Client: What surface does this nanobody cover on its target, a cupin type-2 domain-containing protein from Eggerthellaceae?

Target: MPVYKNRETQRVEKVNGGEGFMIRDRLLSEEKIAEVGGKCTYISQITVEPASSLGIHKHEGECELYFVTSGKALYTENDVEYEVVPGDAMLCESGSTHGIKNASDTEPLTFVAVIMQDPE

Starting nanobody: QVQLQESGGGLVQAGGSLRLSCAASGNTSGLIRMGWYRQAPGKEREFVAAILINGGASYADSVKGRFTISRDNAKNTVYLQMNSLKPEDTAVYYCASSHNDYWGQGTQVTVSS

Here is the predicted structure of the unmutated complex.
């Protein structure tokens, strides 16, 4: 069946040394990624709970795209902070660091995350 | 949970070769991307190479043409063939798995002139 409904989620604390919790909703399972992903190694919808964050981390040999779907956030890349809103997309390229903080104490932040390996 | 164990490090003269191995055990079904990183004394860890479960590889510019990453999915093992070694390749080499969730203990590579 080509429509993936009722996916299992994971609630994870202090991701990348951040605060609070995120909910990971893998849009494709690890098994499906292994089968069809090609250079895509990860694709999830992420919910960052109120007052929570994903800590600063570095990508190497790969890049990560975030696409914000709801809420508001403070996005940091290479120590520069940006306010981001639904419809914004951010690409952290190989060699850069990034993290994202839910800017709300009451509303969840959601975005899609995609990780892709760099070309050879 | 996954355990990674490196082997194959040692002392070699400049221009020589070494082959590193990284054996993965535990729940290995989701090891989409495996890679090698290295850390020289007083330096930050740097990326060396990564290989996808489908065989696609990516390399740091400093090792392209000299190092080759490969994997044997049946053995859950990743290899790093290091040729034309230089003193600046001296480092502890670490194996890491998908999104760096798991790391090995490291193996020392020392390249003498």
């Amino acid at each position: 069946m080509p429509v993936y409904k009722n996916r299992e989620t994971q609630r994870v604390e202090k991701v990348n040394g951040g605060e609070g919790f995120m909910i990971r909703d893998r849009l494709l399972s690890e098994e499906k990624i292994a089968e069809v992903g090609g250079k895509c190694t990860y694709i999830s919808q992420i919910t960052v709970e109120p007052a929570s964050s994903l800590g600063i981390h570095k990508h190497e040999g790969e890049c990560e795209l975030y696409f914000v779907t709801s809420g508001k956030a403070l996005y940091t890349e290479n120590d520069v902070e940006y306010e981001v809103v639904p419809g914004d997309a951010m690409l952290c390229e190989s060699g850069s660091t990034h993290g994202i903080k839910n800017a709300s104490d009451t509303e969840p932040l959601t975005f899609v995350a995609v990780i892709m390996q760099d070309p050879e | 949970q996954v355990q990674l164990q490196e082997s194959g490090g040692g002392l070699v003269q400049a221009g020589g070769s070494l082959r590193l191995s990284c054996a993965a055990s535990g729940n290995t079904s989701g090891l989409i991307r495996m890679g090698w990183y290295r850390q020289a004394p007083g330096k930050e860890r740097e990326f060396v190479a990564a290989i996808l479960i489908n065989g696609g590889a990516s390399y740091a510019d400093s090792v392209k043409g000299r190092f080759t990453i490969s994997r044997d999915n049946a053995k859950n093992t990743v290899y790093l063939q290091m040729n034309s070694l230089k003193p600046e390749d001296t480092a502890v080499y670490y194996c890491a798995s998908s999104h760096n969730d798991y790391w090995g203990q490291g193996t020392q590579v020392t390249v003498s002139s």

Consultant: It covers a helix bearing target I33 and A34, strand residues including T41, E62 and Q117, and the loops around K39 and E60. Numbering runs sequentially along each chain, with no antibody scheme. All structures and binding effects here are computed, not measured. Each step is compared with the parent sequence, meaning the best design so far.

Client: Binder I32, in CDR1, rests against target I33, A34 and T41. Does I32R make the nanobody bind better?

Consultant: No, predicted binding is far worse, and no reliable bound arrangement emerges. A long, charged arginine probably suits this largely nonpolar patch poorly.

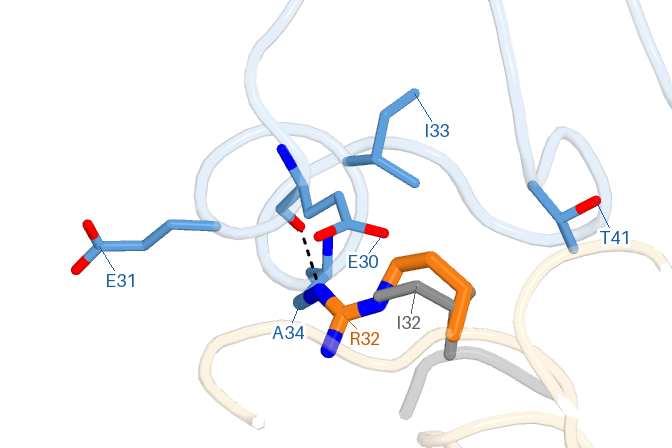
I32R near target I33, A34 and T41, with the old side chain in gray, the new one in orange and target residues in blue. Here and below, any dashes link polar atoms that lie close in one sampled model; the discussion ignores those that don't recur across predictions.

Client: What happens to binding if we go with I32V on that same patch?

Consultant: It is roughly unchanged in the prediction, so I32 stays. Valine keeps target I33 and T41 but loses A34. A slightly smaller branched hydrocarbon apparently does enough.

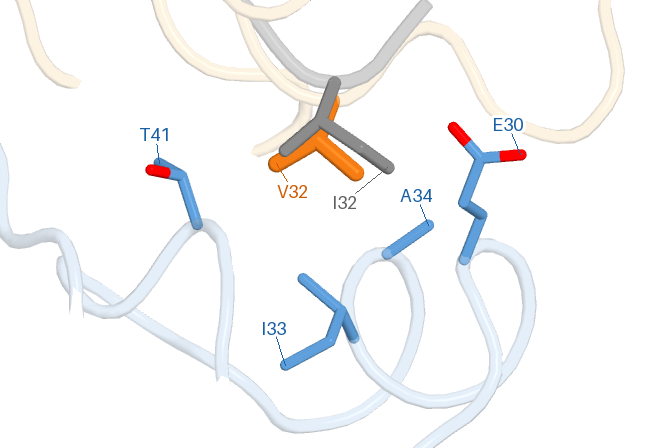
I32V beside target I33, A34 and T41.

Client: Binder R33, also in CDR1, touches target T41, forms a salt bridge with E62, and hydrogen-bonds to Q117 and the backbone of E60 and G61. What's R33Q likely to do?

Consultant: Likely diminish binding sharply, leaving the nanobody without a convincing placement. Glutamine is shorter and neutral, so it cannot make the salt bridge and probably cannot span those partners.

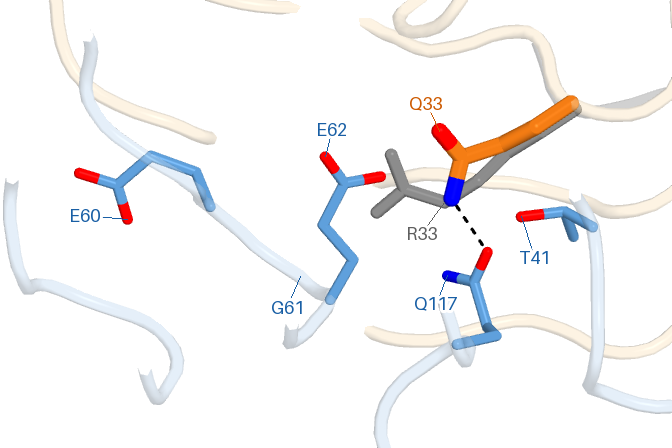
R33Q with target T41, E60, G61, E62 and Q117.

Client: Back at binder I32, against target I33, A34 and T41: is binding with I32F stronger or weaker?

Consultant: Much weaker, by prediction, with no dependable docking. Since valine is tolerated while arginine and phenylalanine are not, the space probably calls for something compact. Being hydrophobic is not enough.

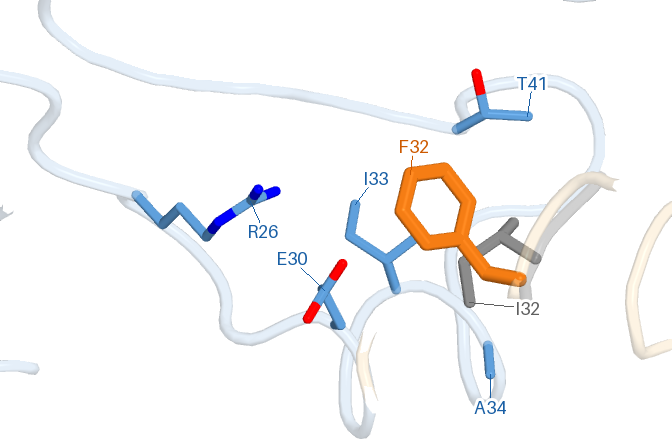
I32F among target E30, I33, A34 and T41.

Client: Binder A57, in CDR2, only grazes target Q117 and E120. Does A57R improve binding?

Consultant: Yes, predicted binding goes up, and A57R enters the parent sequence. Arginine lies against target E120 and forms a salt bridge with it, while binder L52 gains contact with target T41. The longer, positive side chain plausibly exploits an acid that alanine could hardly reach.

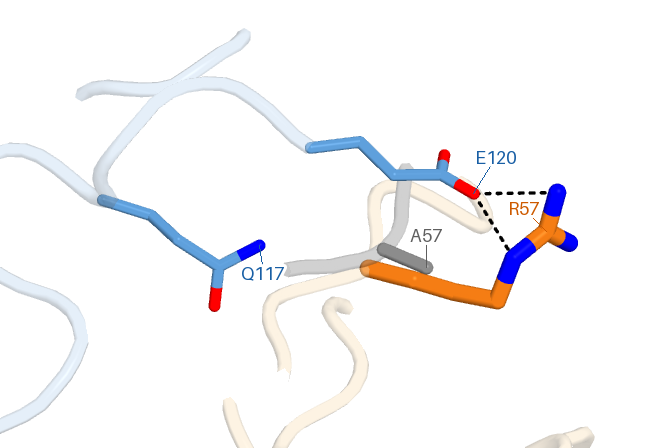
A57R near target Q117 and E120.

Client: Binder S29, in CDR1, brushes target E31, and G56, in CDR2, hydrogen-bonds through its backbone to target Q117. What happens with S29A+G56H?

Consultant: Little changes in modelled binding, and neither mutation is kept. A29 has no lasting target contact. H56 retains the backbone bond and leans on target G38 and K39, and binder L52 also gains K39. There seems to be room for a side chain at 56, though the mutations' separate effects are unknown.

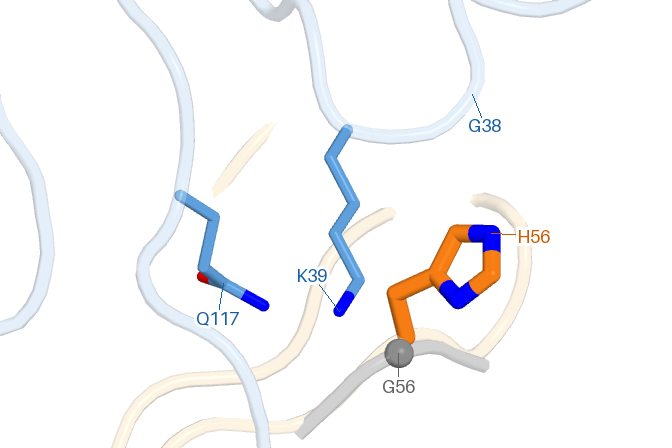
G56H with target G38, K39 and Q117.

Client: Binder Y59, in CDR2, lies against target E120. What's Y59L likely to do?

Consultant: Likely nothing, so the parent sequence stands. Leucine scarcely reaches E120, while binder H99 in CDR3 picks up target T41. The tyrosine's contact appears dispensable, or its loss is offset.

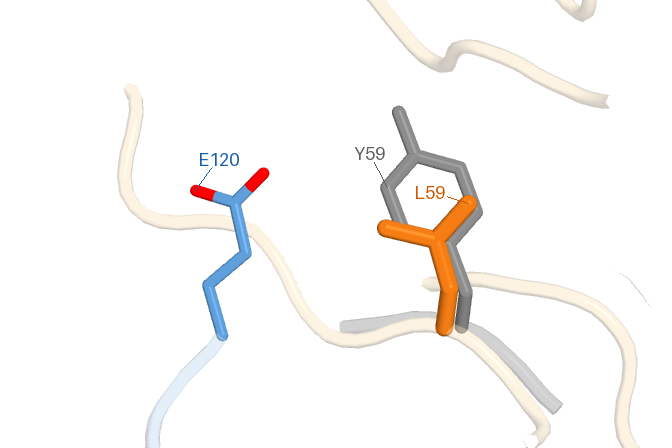
Y59L beside target E120.

Client: In CDR2, binder N54 hydrogen-bonds to the backbone of target G38, and G56 has its backbone bond to target Q117. Is N54Y+G56Q stronger or weaker?

Consultant: Far weaker in the prediction. Y54 hydrogen-bonds to the backbone of target I33, A34 and E35 and touches A34 and G38. Q56 loses the Q117 bond and only skims K39, Q117 and E120. Binder R57 gains a backbone bond to target E120, while binder Y59 loses contact with it. The new bonds may come at the cost of how CDR2 sits, but neither mutation can be blamed alone.

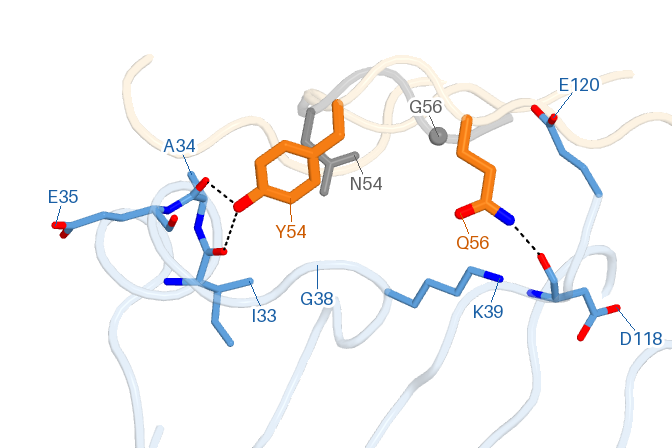
N54Y+G56Q with target I33, A34, E35, G38, K39 and E120.

Client: Binder R33 pairs with target E62 and hydrogen-bonds to Q117 and the E60 backbone. Does R33K give better binding?

Consultant: No, it is predicted to bind far worse, with no trustworthy bound structure. Lysine keeps the charge, so charge alone seems insufficient. Arginine's flat guanidinium group can donate hydrogen bonds to several partners at a reach and geometry that neither lysine nor glutamine reproduces.

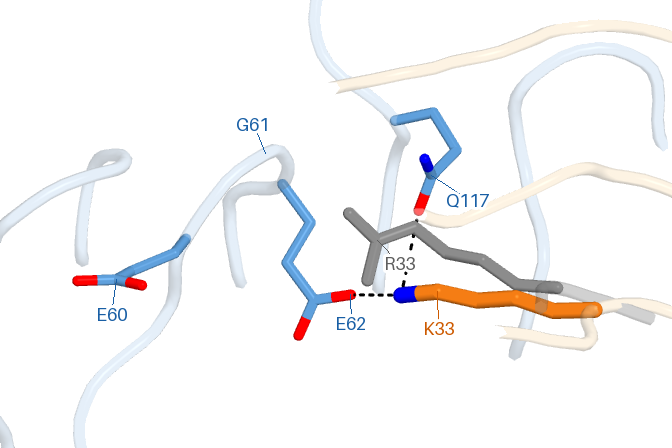
R33K near target E60, G61, E62 and Q117.

Client: Binder G30, in CDR1, makes only glancing contact with target E30. What happens if we go with G30N?

Consultant: Computed binding stays about level, and glycine remains. Asparagine settles against target E30 and E31, and binder H99 gains target T41. Simply touching these helix glutamates seems to earn little.

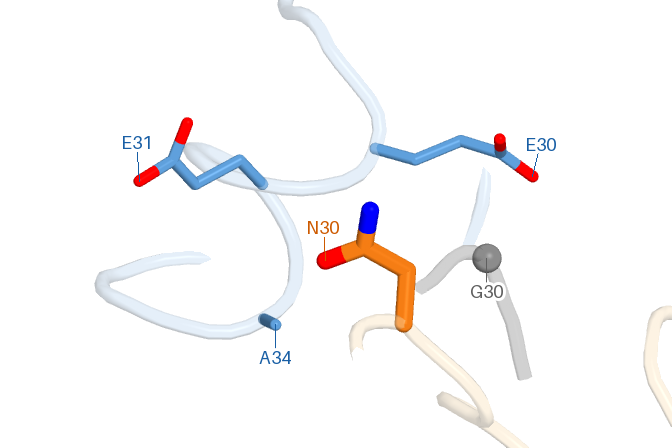
G30N with target E30, E31 and A34.

Client: Binder S58, in CDR2, touches target Q117, while N100, in CDR3, has no persistent contact. What's S58T+N100K likely to do?

Consultant: Likely enhance binding, and both join the parent sequence. T58 nestles against target G61, Q117 and D118 and hydrogen-bonds to the P119 backbone, though binder L52 loses target T41. K100 has no stable contact at this point. Threonine's extra methyl may fill space and orient its hydroxyl, but lysine's charge could also help near this acidic surface, so the credit cannot be divided.

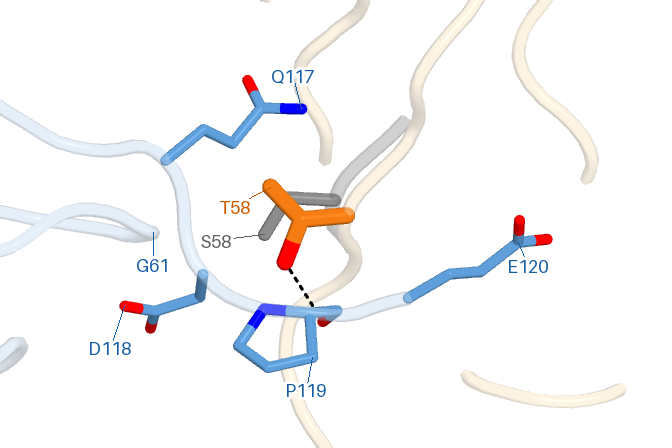
S58T among target G61, Q117, D118 and P119.

Client: Binder Y59 still rests on target E120. Is Y59F stronger or weaker?

Consultant: Stronger, according to the prediction, so F59 is carried forward. Phenylalanine lies against E120 just as tyrosine does, and the contacts don't explain the gain. Keeping the ring while shedding the hydroxyl may help, though leucine's neutral result suggests a ring is not essential.

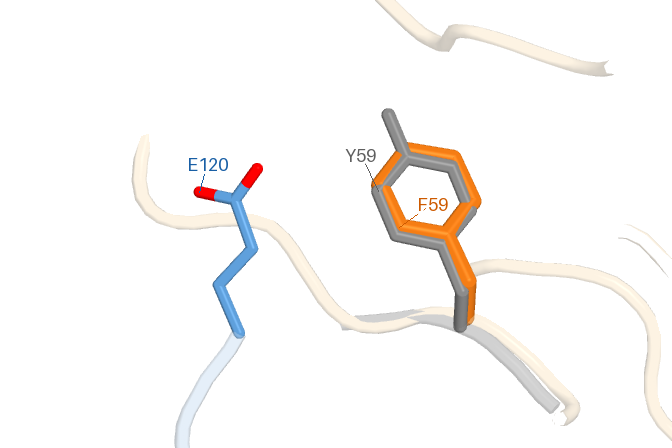
Y59F against target E120.

Client: In this updated parent sequence, binder G30 still just brushes target E30. Does G30N improve binding here?

Consultant: No, predicted binding again stays about the same, and it is not adopted. Asparagine now contacts only E30. The intervening mutations apparently leave this position no more useful.

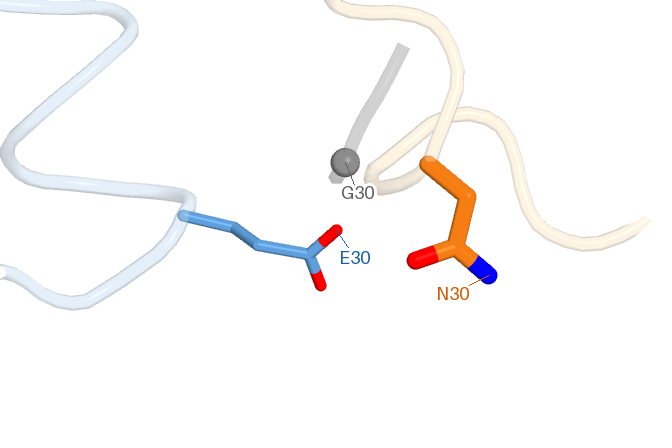
G30N next to target E30.

Client: Binder T58 touches target G61, Q117 and D118 and hydrogen-bonds to the P119 backbone. What happens with T58Q?

Consultant: Binding is predicted to get much weaker, and the complex has no credible arrangement. Serine and threonine both fit here, so glutamine is probably too long for a site suited to a short hydroxyl side chain.

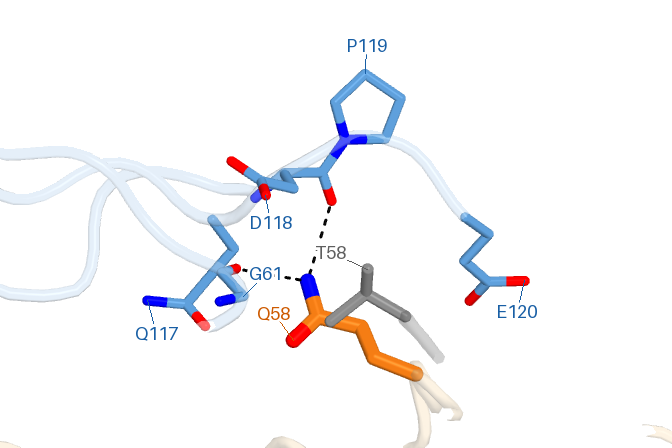
T58Q with target G61, Q117, D118 and P119.

Client: Binder G56 offers only its backbone bond to target Q117. What's G56D likely to do?

Consultant: Likely enhance binding, and it goes into the parent sequence. Aspartate keeps that bond, adds a side-chain hydrogen bond to Q117, and lies against target K39 in a salt bridge. Target T41 gains contact with binder L52 and loses it with binder R33. Histidine also reaches K39, in a paired step with no net gain, so complementary charge is a plausible advantage.

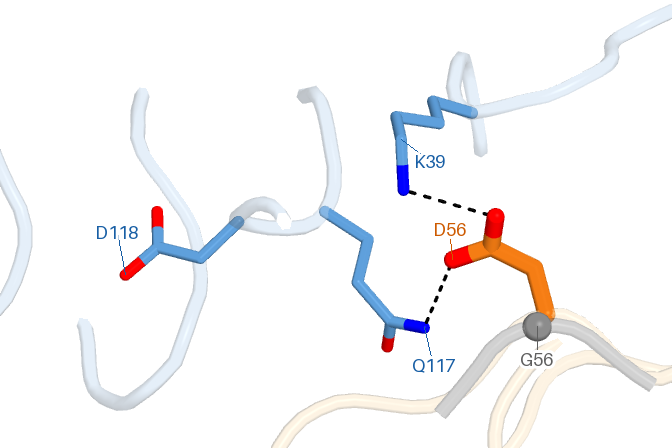
G56D with target K39, Q117 and D118.

Client: At binder G30, with its faint contact to target E30, is G30Y stronger or weaker?

Consultant: Neither; predicted binding is about equal, and glycine stays. Tyrosine spreads over target E30, E31 and A34. As with asparagine, covering more of this helix brings no clear benefit, perhaps because the contacts are at the exposed rim.

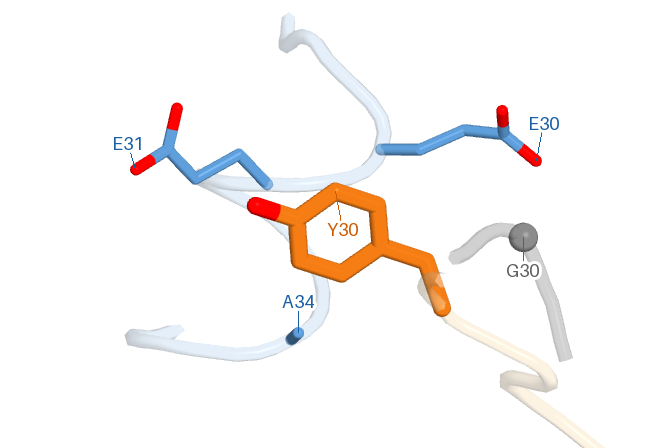
G30Y near target E30, E31 and A34.

Client: Binder A50, in CDR2, lightly touches target Q117. Does A50Y make it bind better?

Consultant: No, modelled binding is far worse. Tyrosine hydrogen-bonds to target Q117 and the E60 backbone, but the nanobody shifts. Binder I32 gains contact and a backbone bond with target E30, and binder T58 meets target E60. Meanwhile, binder R33 loses its bonds to the target's E60 and G61 backbone and its close packing with E62. The ring probably intrudes on the arginine's site, displacing more valuable interactions than it adds.

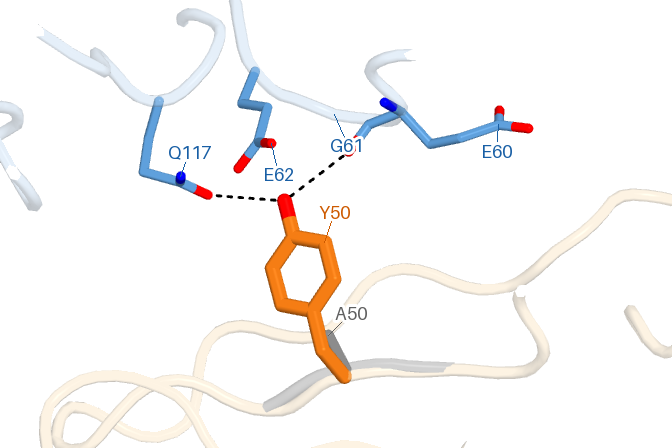
A50Y with target E60, G61, E62 and Q117, the old binder laid onto the new pose.

Client: Which design comes out best overall?

Consultant: The one carrying G56D+A57R+S58T+Y59F+N100K. Its predicted binding is far better than the starting nanobody's, and its interface is modelled with confidence.

Final nanobody: QVQLQESGGGLVQAGGSLRLSCAASGNTSGLIRMGWYRQAPGKEREFVAAILINGDRTFADSVKGRFTISRDNAKNTVYLQMNSLKPEDTAVYYCASSHKDYWGQGTQVTVSS

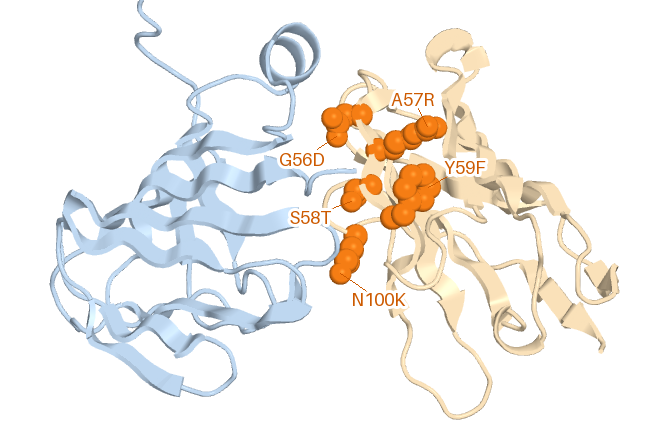
The whole final complex, with the target in pale blue, the binder in pale orange and side chains that differ from the start as orange spheres.

Client: What does this target want from a binder?

Consultant: The predictions favor arginine at binder 33, engaging target E62, Q117 and the E60 and G61 backbone, and a compact hydrophobic residue at 32, isoleucine or valine, against target I33 and T41.

In CDR2 they favor charges matched to their neighbors: binder D56 for target K39, and binder R57 for target E120. A short hydroxyl side chain suits 58, and phenylalanine suits 59. Binder K100 forms a salt bridge with target E60 in the final model, although its own contribution is never isolated.

Supporting contacts come from binder framework Y37 and F47 at target E60, binder L52 at target K39, T41 and Q117, binder I53 at target A34, binder N54 at the target G38 backbone, and binder H99 at target Y42.

The predictions argue against replacing R33, even with lysine, against bulky residues at 32, 50 or 58, and against N54Y+G56Q. Added contact at 30 earns little. They favor extra interactions that complement the target while leaving R33's network and the seating of CDR2 intact.